# Designing a minibinder against an HTH gntR-type domain-containing protein from Mycoplasmatota

Target sequence: MPDSKLDVFMRIKNHFKSLIEKGAYLEGEPLPSVRNAALDLGVNPNTVQKAYQALESDGLIEILPKKGAYVKAYETSDQHLIDALKHILDELKQKREIDEIIKLIKNYLGGNPL

Starting binder sequence: MLEELARMSDEELAEYLMEQQRRAYERRLRAKGVSPEEARERWREVEDFMGRFLGKDRSSFSPEEVGLLSLTFKSKLRNLRREIAEALQ

Predicted complex (target, then binder):
């Protein structure tokens, strides 16, 4: 059942990632213990542990050896950049057509300096 | 007020937990410059996700989603009860 294990691992990871990003888990909140999560979900503890390790690699949690897994922040550095981008785009829409803005962004991201 | 919290049923405490989560969530978004209206809209997505589960409309969730949400809810209540008990010491 290797493919089934990988699917369960990703579902657990994506569940907690979604909850953290939506703010259902706040900074400093503990996730369920690996043991409790495995028992409640009927899955191997190693699968839960790998999901938590992937969340830590994404910067969403910190695993403390004797305390467990804790949420670092929903807002990664990227969220404040996304919010700033939205603000900039709102201003640009007042001065240019949407198609022009899209072309500008595509050219810049394609390696053409503005 | 702590003694009242300690005597609440799981359902009563869940309602308290959701209100505390809302306040914390909106406060953090406003501190980052998000408008109050947008902060409420983003919270509504969280509340809708959690409220469909809490409102017993679980038919829209897969068995795995129900299990994951149940685990999440149990964990948050367990942690809150522990915090209340520690504060009463």
């Amino acid at each position: 059942m290797p493919d089934s294990k990988l699917d369960v691992f990703m579902r657990i990871k994506n569940h907690f990632k979604s909850l953290i990003e939506k703010g259902a888990y706040l900074e400093g909140e503990p996730l369920p213990s690996v043991r409790n999560a495995a028992l409640d979900l009927g899955v191997n503890p190693n699968t839960v542990q790998k999901a938590y390790q992937a969340l830590e690699s994404d910067g969403l949690i910190e695993i403390l050896p004797k305390k467990g897994a804790y949420v670092k922040a929903y807002e990664t550095s990227d969220q404040h950049l996304i919010d700033a981008l939205k603000h900039i785009l709102d201003e640009l829409k007042q001065k240019r057509e949407i198609d022009e803005i899209i072309k500008l962004i595509k050219n810049y991201l394609g390696g053409n300096p503005l | 007020m702590l003694e009242e919290l300690a005597r609440m049923s799981d359902e009563e405490l869940a309602e308290y937990l959701m209100e505390q989560q809302r306040r914390a969530y909106e406060r953090r978004l406003r501190a980052k410059g998000v408008s109050p209206e947008e902060a409420r809209e983003r919270w509504r997505e969280v509340e809708d996700f959690m409220g469909r589960f809490l409102g017993k409309d679980r038919s829209s969730f897969s068995p795995e989603e129900v299990g994951l949400l149940s685990l999440t809810f149990k964990s948050k209540l367990r942690n809150l009860r522990r915090e209340i008990a520690e504060a009463l010491q």

All structures and outcomes here are computed, so every statement about binding is a prediction and not a measurement.

## Step 1

Binder Lys74 grazes target Asp40, and binder Ser75 rests on target Pro32. How does changing lysine 74 to arginine and serine 75 to tyrosine compare with the reference, the best design so far?

The variant ranks about level, so the starting design remains the reference. Arg74 still only grazes Asp40, while Tyr75 spreads across target Pro30, Leu31 and Pro32. Gains may be offset by losses, which include binder Thr72's hydrogen bond to target His15.

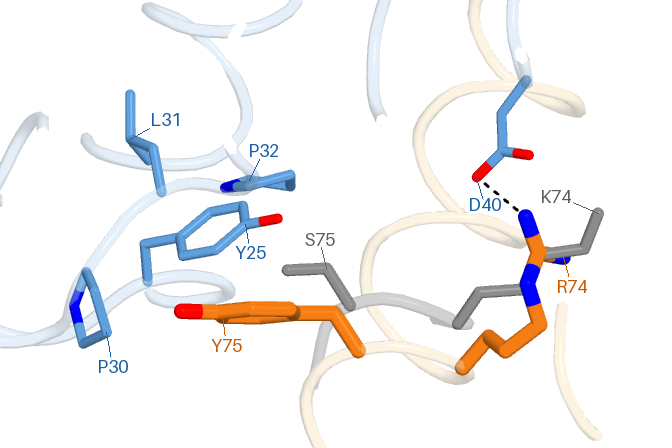
Lysine 74 to arginine and serine 75 to tyrosine near target Pro30, Leu31, Pro32 and Asp40, with old side chains gray, new ones orange and target residues blue. Dashes in these pictures mark polar contacts in a single prediction; the text goes by what most predictions agree on, which may be fewer bonds.

## Step 2

Binder Arg42 forms a salt bridge with target Asp83, near the like-charged Lys86. Binder Leu68 packs against target His15 and Leu41, and its backbone hydrogen-bonds to His15. What follows from arginine 42 to tyrosine with leucine 68 to aspartate?

The pair is predicted to destabilize the complex and is dropped. No reliable pose emerges. Losing the salt bridge or putting a charge against Leu41 could each be responsible.

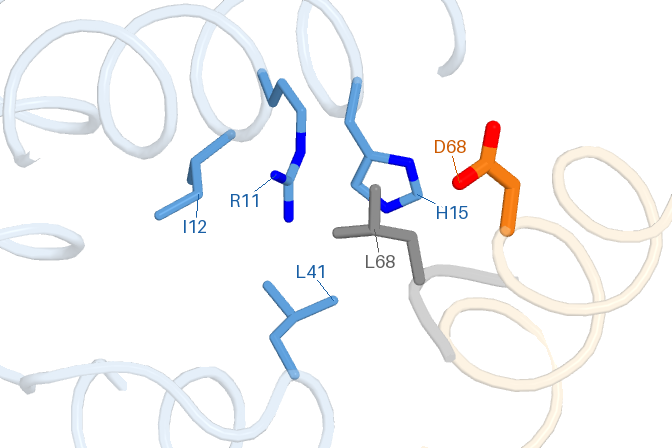
Leucine 68 to aspartate, with target Arg11, Ile12, His15 and Leu41.

## Step 3

Binder Gln20, in helix 2, has no lasting contact with the target. What does glutamine 20 to glutamate do?

It ranks higher and becomes the reference. Glu20 makes no lasting contact either, so the contacts do not explain the gain.

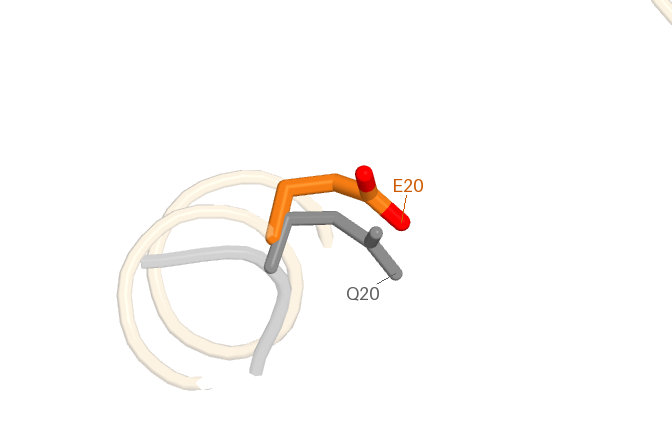
Glutamine 20 to glutamate, with no target residue near enough to draw.

## Step 4

Further along helix 2, binder Arg28 lightly touches target Gly23, Leu26 and Glu27. How does arginine 28 to lysine fare?

This replacement ranks lower and is not kept. The binder's placement becomes uncertain. The positive charge is unchanged, so arginine's reach or broader tip may matter in this particular sequence.

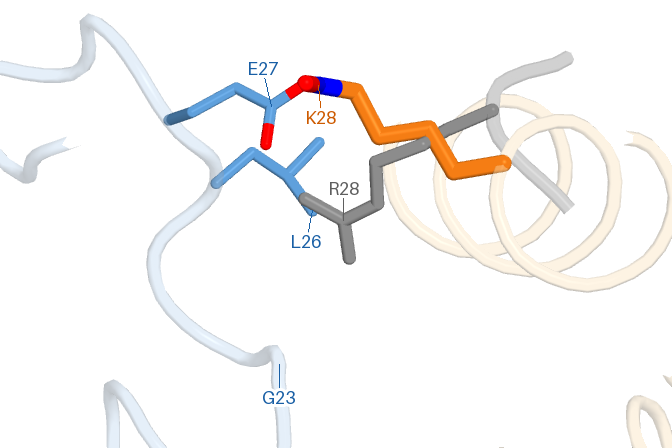
Arginine 28 to lysine, with target Gly23, Leu26 and Glu27.

## Step 5

Binder Lys32 brushes target Tyr74 and Glu75, while binder Phe49, in helix 3, lies against target Leu19. What is the effect of lysine 32 to glutamate with phenylalanine 49 to leucine?

Together they are predicted to stabilize the complex, and both enter the reference. Glu32 has no persistent contact, and Leu49 only skims Leu19. Binder Tyr25 and Glu45 now pack against target Lys22, although binder Thr72 leaves Leu19. This repacking may help, but neither replacement can be credited alone.

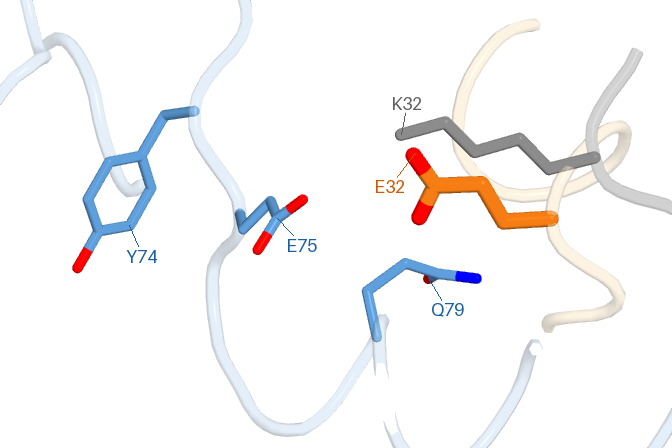
Lysine 32 to glutamate, with target Tyr74, Glu75 and Gln79.

## Step 6

Binder Gln21 lies against target Leu26 and hydrogen-bonds to Glu29. Binder Val46 rests on target Lys22 and Ala24, and binder Ser75 on target Pro32. What happens with glutamine 21 to threonine, valine 46 to phenylalanine and serine 75 to tyrosine?

The variant ranks far lower and is discarded. Its pose cannot be trusted. Since Tyr75 is tolerated in step 1, the likelier causes are a threonine too short to reach Glu29 or a phenylalanine too bulky for its site.

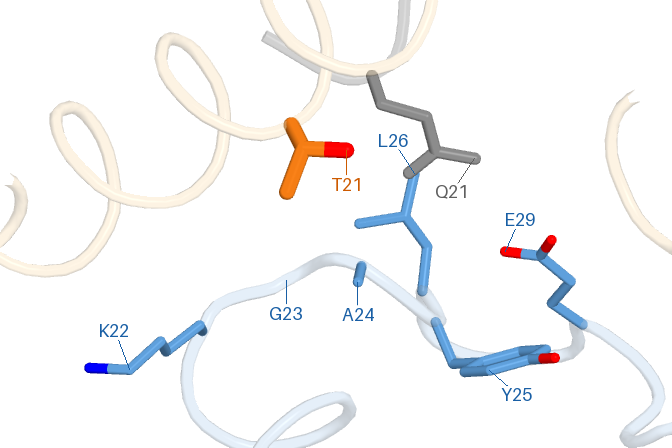
Glutamine 21 to threonine, with the target stretch from Lys22 to Leu26 and Glu29.

## Step 7

Binder Val46 still sits against target Lys22 and Ala24. What comes of valine 46 to isoleucine alone?

The added carbon is predicted to destabilize the complex, so valine stays. Ile46 keeps Lys22 but loses Ala24. Binder Gln21 also loses its hydrogen bond to target Glu29, and binder Glu45 its packing on Lys22. The site appears to have little spare room, which also fits the phenylalanine result.

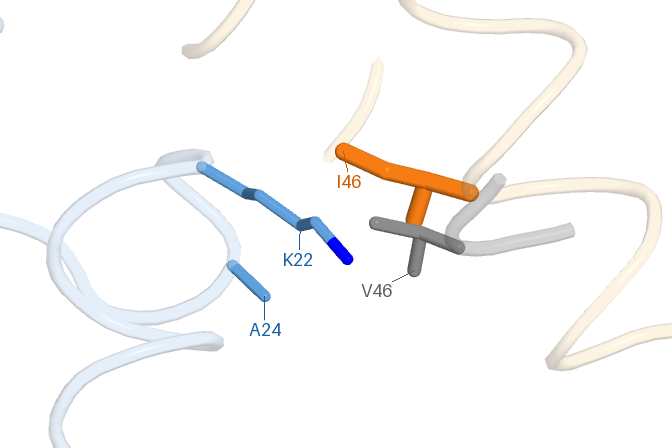
Valine 46 to isoleucine, with target Lys22 and Ala24.

## Step 8

Binder Tyr25 covers target Lys22 and Gly23. In helix 4, binder Leu71 nestles among target Pro32, Ala37, Asp40 and Leu41, while binder Thr72 hydrogen-bonds to target His15 and touches target Tyr25. Where do tyrosine 25 to alanine, leucine 71 to phenylalanine and threonine 72 to valine leave the design?

It ranks far below the reference, which stands. No dependable binding arrangement is predicted. Alanine removes a broad ring, phenylalanine may crowd the pocket, and valine lacks threonine's hydroxyl, but their effects cannot be separated.

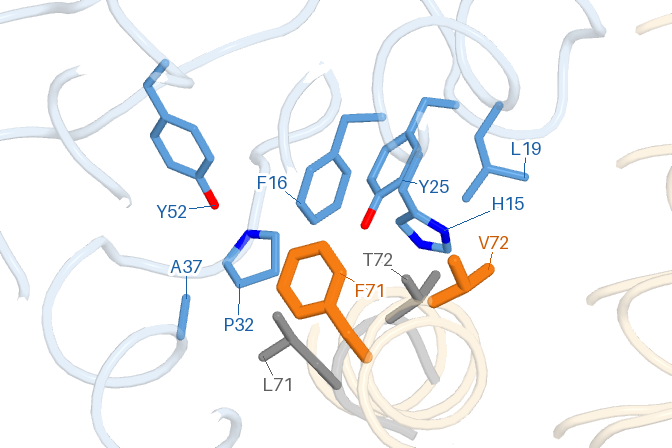
Leucine 71 to phenylalanine and threonine 72 to valine, overlaid on the earlier pose near target His15, Tyr25, Pro32 and Ala37.

## Step 9

Binder Arg28 now grazes target Gly23 and Tyr74, and binder Leu54 lies in a loop without stable target contact. How does arginine 28 to lysine do alongside leucine 54 to proline?

The pair ranks higher and is carried forward. Lys28 packs against target Leu26 and Thr76 and hydrogen-bonds to the backbone of target Tyr74. Binder Leu29 gains target Thr76 and binder Glu32 gains target Glu75, despite their like charges, while several contacts with target Lys22 disappear.

Pro54 has no steady target contact, though it may stiffen its loop. The contrast with step 4 suggests that Lys28 depends on context, perhaps on the proline or the replacements from step 5.

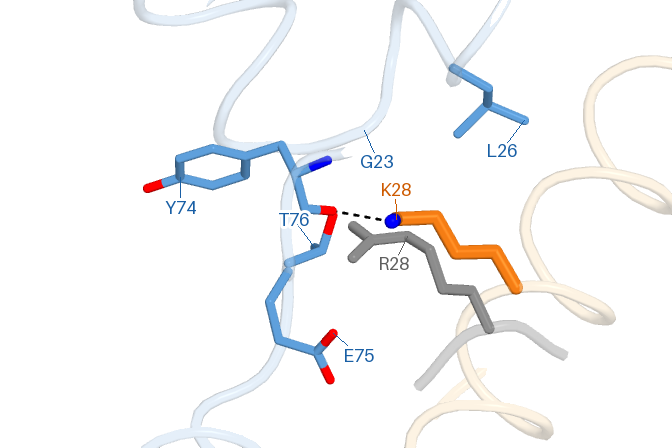
Arginine 28 to lysine, with target Leu26, Tyr74, Glu75 and Thr76.

## Step 10

Binder Glu32 lies along target Glu75 and Thr76, hydrogen-bonding to Ser77 and the backbone of Thr76 and Ser77. Binder Leu68 contacts target Ile12, His15 and Leu41, and binder Thr72 now hydrogen-bonds to target Tyr25. What results from glutamate 32 to aspartate, leucine 68 to histidine and threonine 72 to isoleucine?

The set is predicted to destabilize the complex greatly and is rejected. The pose is left unresolved. Aspartate may fall short of the loop, histidine brings polarity to a largely nonpolar contact, and isoleucine has no hydroxyl to offer.

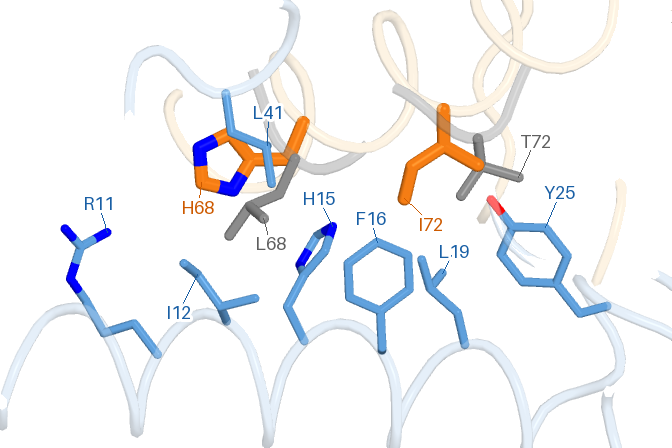
Leucine 68 to histidine and threonine 72 to isoleucine, with target Ile12, His15, Tyr25 and Leu41.

## Step 11

Binder Lys76 forms a salt bridge with target Glu29, hydrogen-bonds to the backbone of target Ala24 and lies against target Tyr25. Binder Asn79 skims target Pro30. How do lysine 76 to methionine and asparagine 79 to phenylalanine compare?

They rank far lower, and neither is kept. The model cannot place the binder reliably. Methionine resembles lysine's stem but lacks its charged tip, a plausible cause, although Phe79 may contribute.

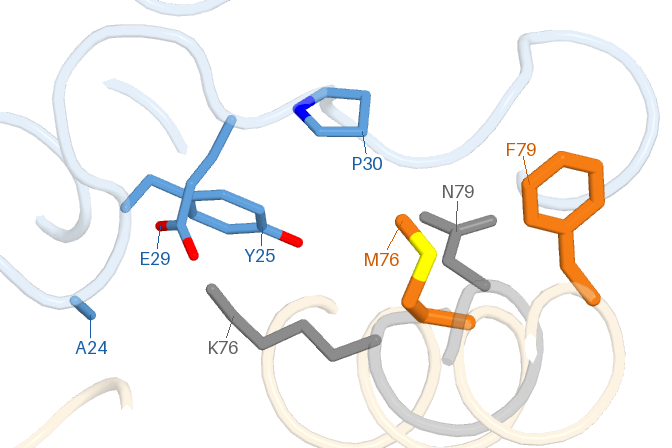
Lysine 76 to methionine and asparagine 79 to phenylalanine, overlaid on the earlier pose with target Ala24, Tyr25, Glu29 and Pro30.

## Step 12

Binder Leu69, in helix 4, makes only glancing contact with target His15. What does leucine 69 to methionine bring?

A large destabilization is predicted, and the reference holds. Met69 touches His15 just as lightly, while binder Leu29 loses its packing on target Thr76. These small differences do not account for so large a drop.

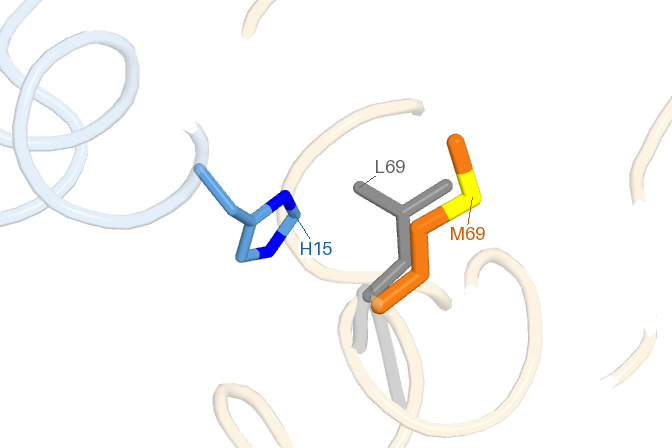
Leucine 69 to methionine, with target His15.

## Step 13

Binder Ala24 is just within reach of target Leu26, and binder Thr72 packs against and hydrogen-bonds to target Tyr25. What follows from alanine 24 to leucine with threonine 72 to leucine?

The design ranks far lower and is set aside. Its docking is uncertain. As in steps 8 and 10, a nonpolar residue at 72 removes the hydroxyl, a recurring suspect that is never tested alone. Extra bulk at 24 may also hurt.

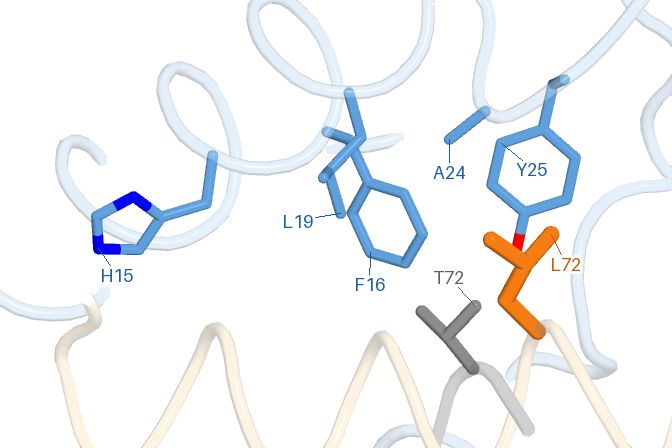
Threonine 72 to leucine, with target His15, Phe16, Leu19, Ala24 and Tyr25.

## Step 14

Binder Gly67, in helix 4, scarcely meets target Leu41. What is the effect of glycine 67 to lysine?

The ranking is essentially unchanged, and so is the reference. Lys67 packs against Leu41, presumably through its nonpolar stem. Binder Glu45 regains target Lys22, but binder Met50 loses target Ala24, so the changes may cancel.

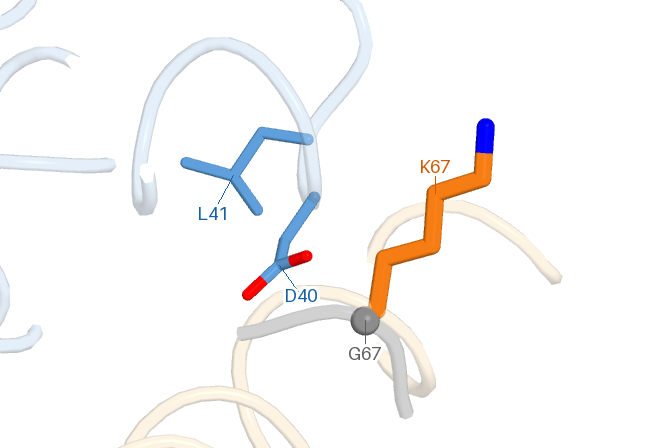
Glycine 67 to lysine, with target Asp40 and Leu41.

## Step 15

Binder Gln21 hydrogen-bonds to target Glu29, and binder Glu32 to the target loop at Thr76 and Ser77. How does the design respond to glutamine 21 to phenylalanine with glutamate 32 to methionine?

The complex is predicted to be much less stable, so both are dropped. No convincing pose is found. Neither new side chain can reproduce the old hydrogen bonds, which probably outweighs any relief of repulsion from target Glu75.

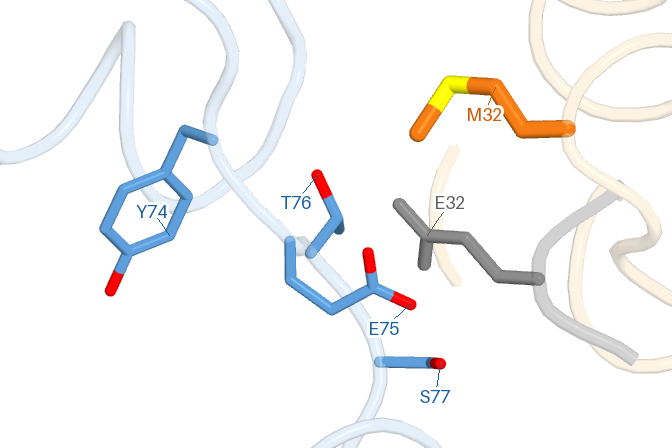
Glutamate 32 to methionine, overlaid on the earlier pose with target Tyr74, Glu75, Thr76 and Ser77.

## Step 16

Binder Ala24 grazes target Leu26, and binder Arg42 grazes target Ser77. What happens with alanine 24 to isoleucine and arginine 42 to leucine?

This variant ranks far lower and goes no further. Ile24 packs against Leu26, while Leu42 has no stable contact. Some contacts form with target Arg11 and Lys22, but binder Lys28 loses target Leu26 and Tyr74, and binder Gln21 loses target Glu29. Bulk at 24 may displace better contacts, consistent with step 13, though the loss of Arg42 could also matter.

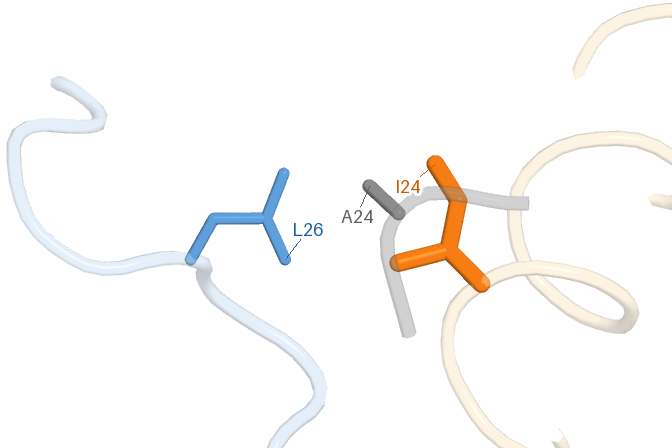
Alanine 24 to isoleucine, with target Leu26.

## Step 17

Binder Leu29 rests on target Thr76, while binder Gly67 and Leu69 lightly touch target Leu41 and His15, respectively. What comes of leucine 29 to methionine, glycine 67 to lysine and leucine 69 to methionine together?

The combination is predicted to stabilize the complex and becomes the reference. Met29 keeps Thr76, Lys67 packs against Leu41, and Met69 still grazes His15. Binder Glu45 and Leu68 gain packing on target Lys22 and Arg11, respectively, while binder Leu49 leaves target Leu19 and binder Glu64 loses its salt bridge to Arg11.

On their own, Lys67 is neutral and Met69 ranks far lower. Flexible Met29 may preserve the Thr76 contact lost in step 12, but the gain can only be assigned to the combination.

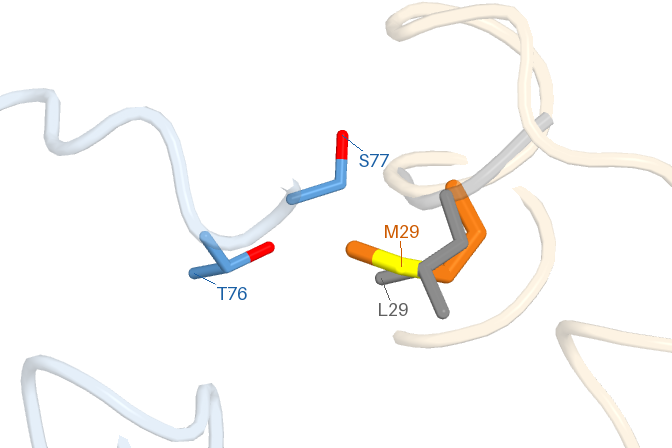
Leucine 29 to methionine, with target Thr76 and Ser77.

## Step 18

Binder Tyr25 lies on target Gly23, and binder Lys74 forms a salt bridge with target Asp40. Binder Lys76 engages target Ala24, Tyr25 and Glu29. How do tyrosine 25 to methionine, lysine 74 to serine and lysine 76 to asparagine fare?

They rank far lower, leaving the reference in place. The prediction settles on no reliable pose. Short, neutral side chains cannot maintain either salt bridge, a likely cost, and losing the ring at 25 may add to it.

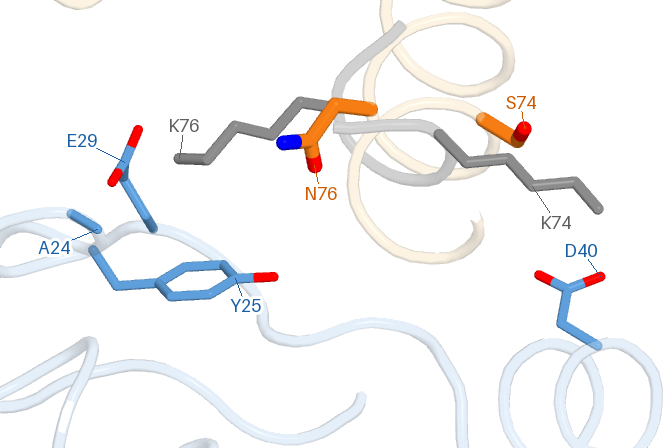
Lysine 74 to serine and lysine 76 to asparagine, overlaid on the earlier pose with target Ala24, Tyr25, Glu29 and Asp40.

## The final design and what the predictions favor

The best design is the one from step 17. It ranks far higher than the start, has a confidently predicted interface, and carries the replacements Glu20, Lys28, Met29, Glu32, Leu49, Pro54, Lys67 and Met69.

Final binder sequence: MLEELARMSDEELAEYLMEEQRRAYERKMRAEGVSPEEARERWREVEDLMGRFPGKDRSSFSPEEVKLMSLTFKSKLRNLRREIAEALQ

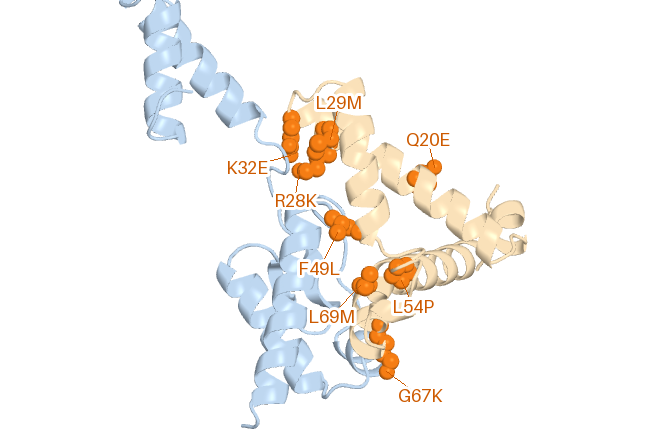
The final complex, with the target pale blue, the binder pale orange and side chains that differ from the start as orange spheres.

On helix 4, the predictions favor nonpolar packing flanked by polar contacts. Binder Leu68 covers target Arg11, His15 and Leu41, and binder Leu71 sits among target Phe16, Pro32, Ala37, Asp40 and Leu41. Binder Thr72 offers a hydroxyl to target Tyr25. Positive side chains meet the target's acids, with binder Lys74 and Arg78 at Asp40 and binder Lys76 at Glu29.

On helix 2, they favor Gln21 hydrogen-bonding to target Glu29, a tyrosine at 25 over target Gly23, and Lys28, Met29 and Glu32 along the target loop from Tyr74 to Ser77. Helix 3 supplies a compact Val46 against target Ala24, with salt bridges from binder Arg42 to target Asp78 and binder Glu45 to target Lys22.

The predictions disfavor extra bulk at binder positions 24, 46 and 71, polar residues at 68, nonpolar residues at 72, and loss of the polar contacts at 21, 32 and 76. Of these warnings, only the one at 46 rests on a lone replacement. Lys28 and Met69 each rank lower alone yet belong to the best design, so a replacement is best judged in the sequence that will carry it.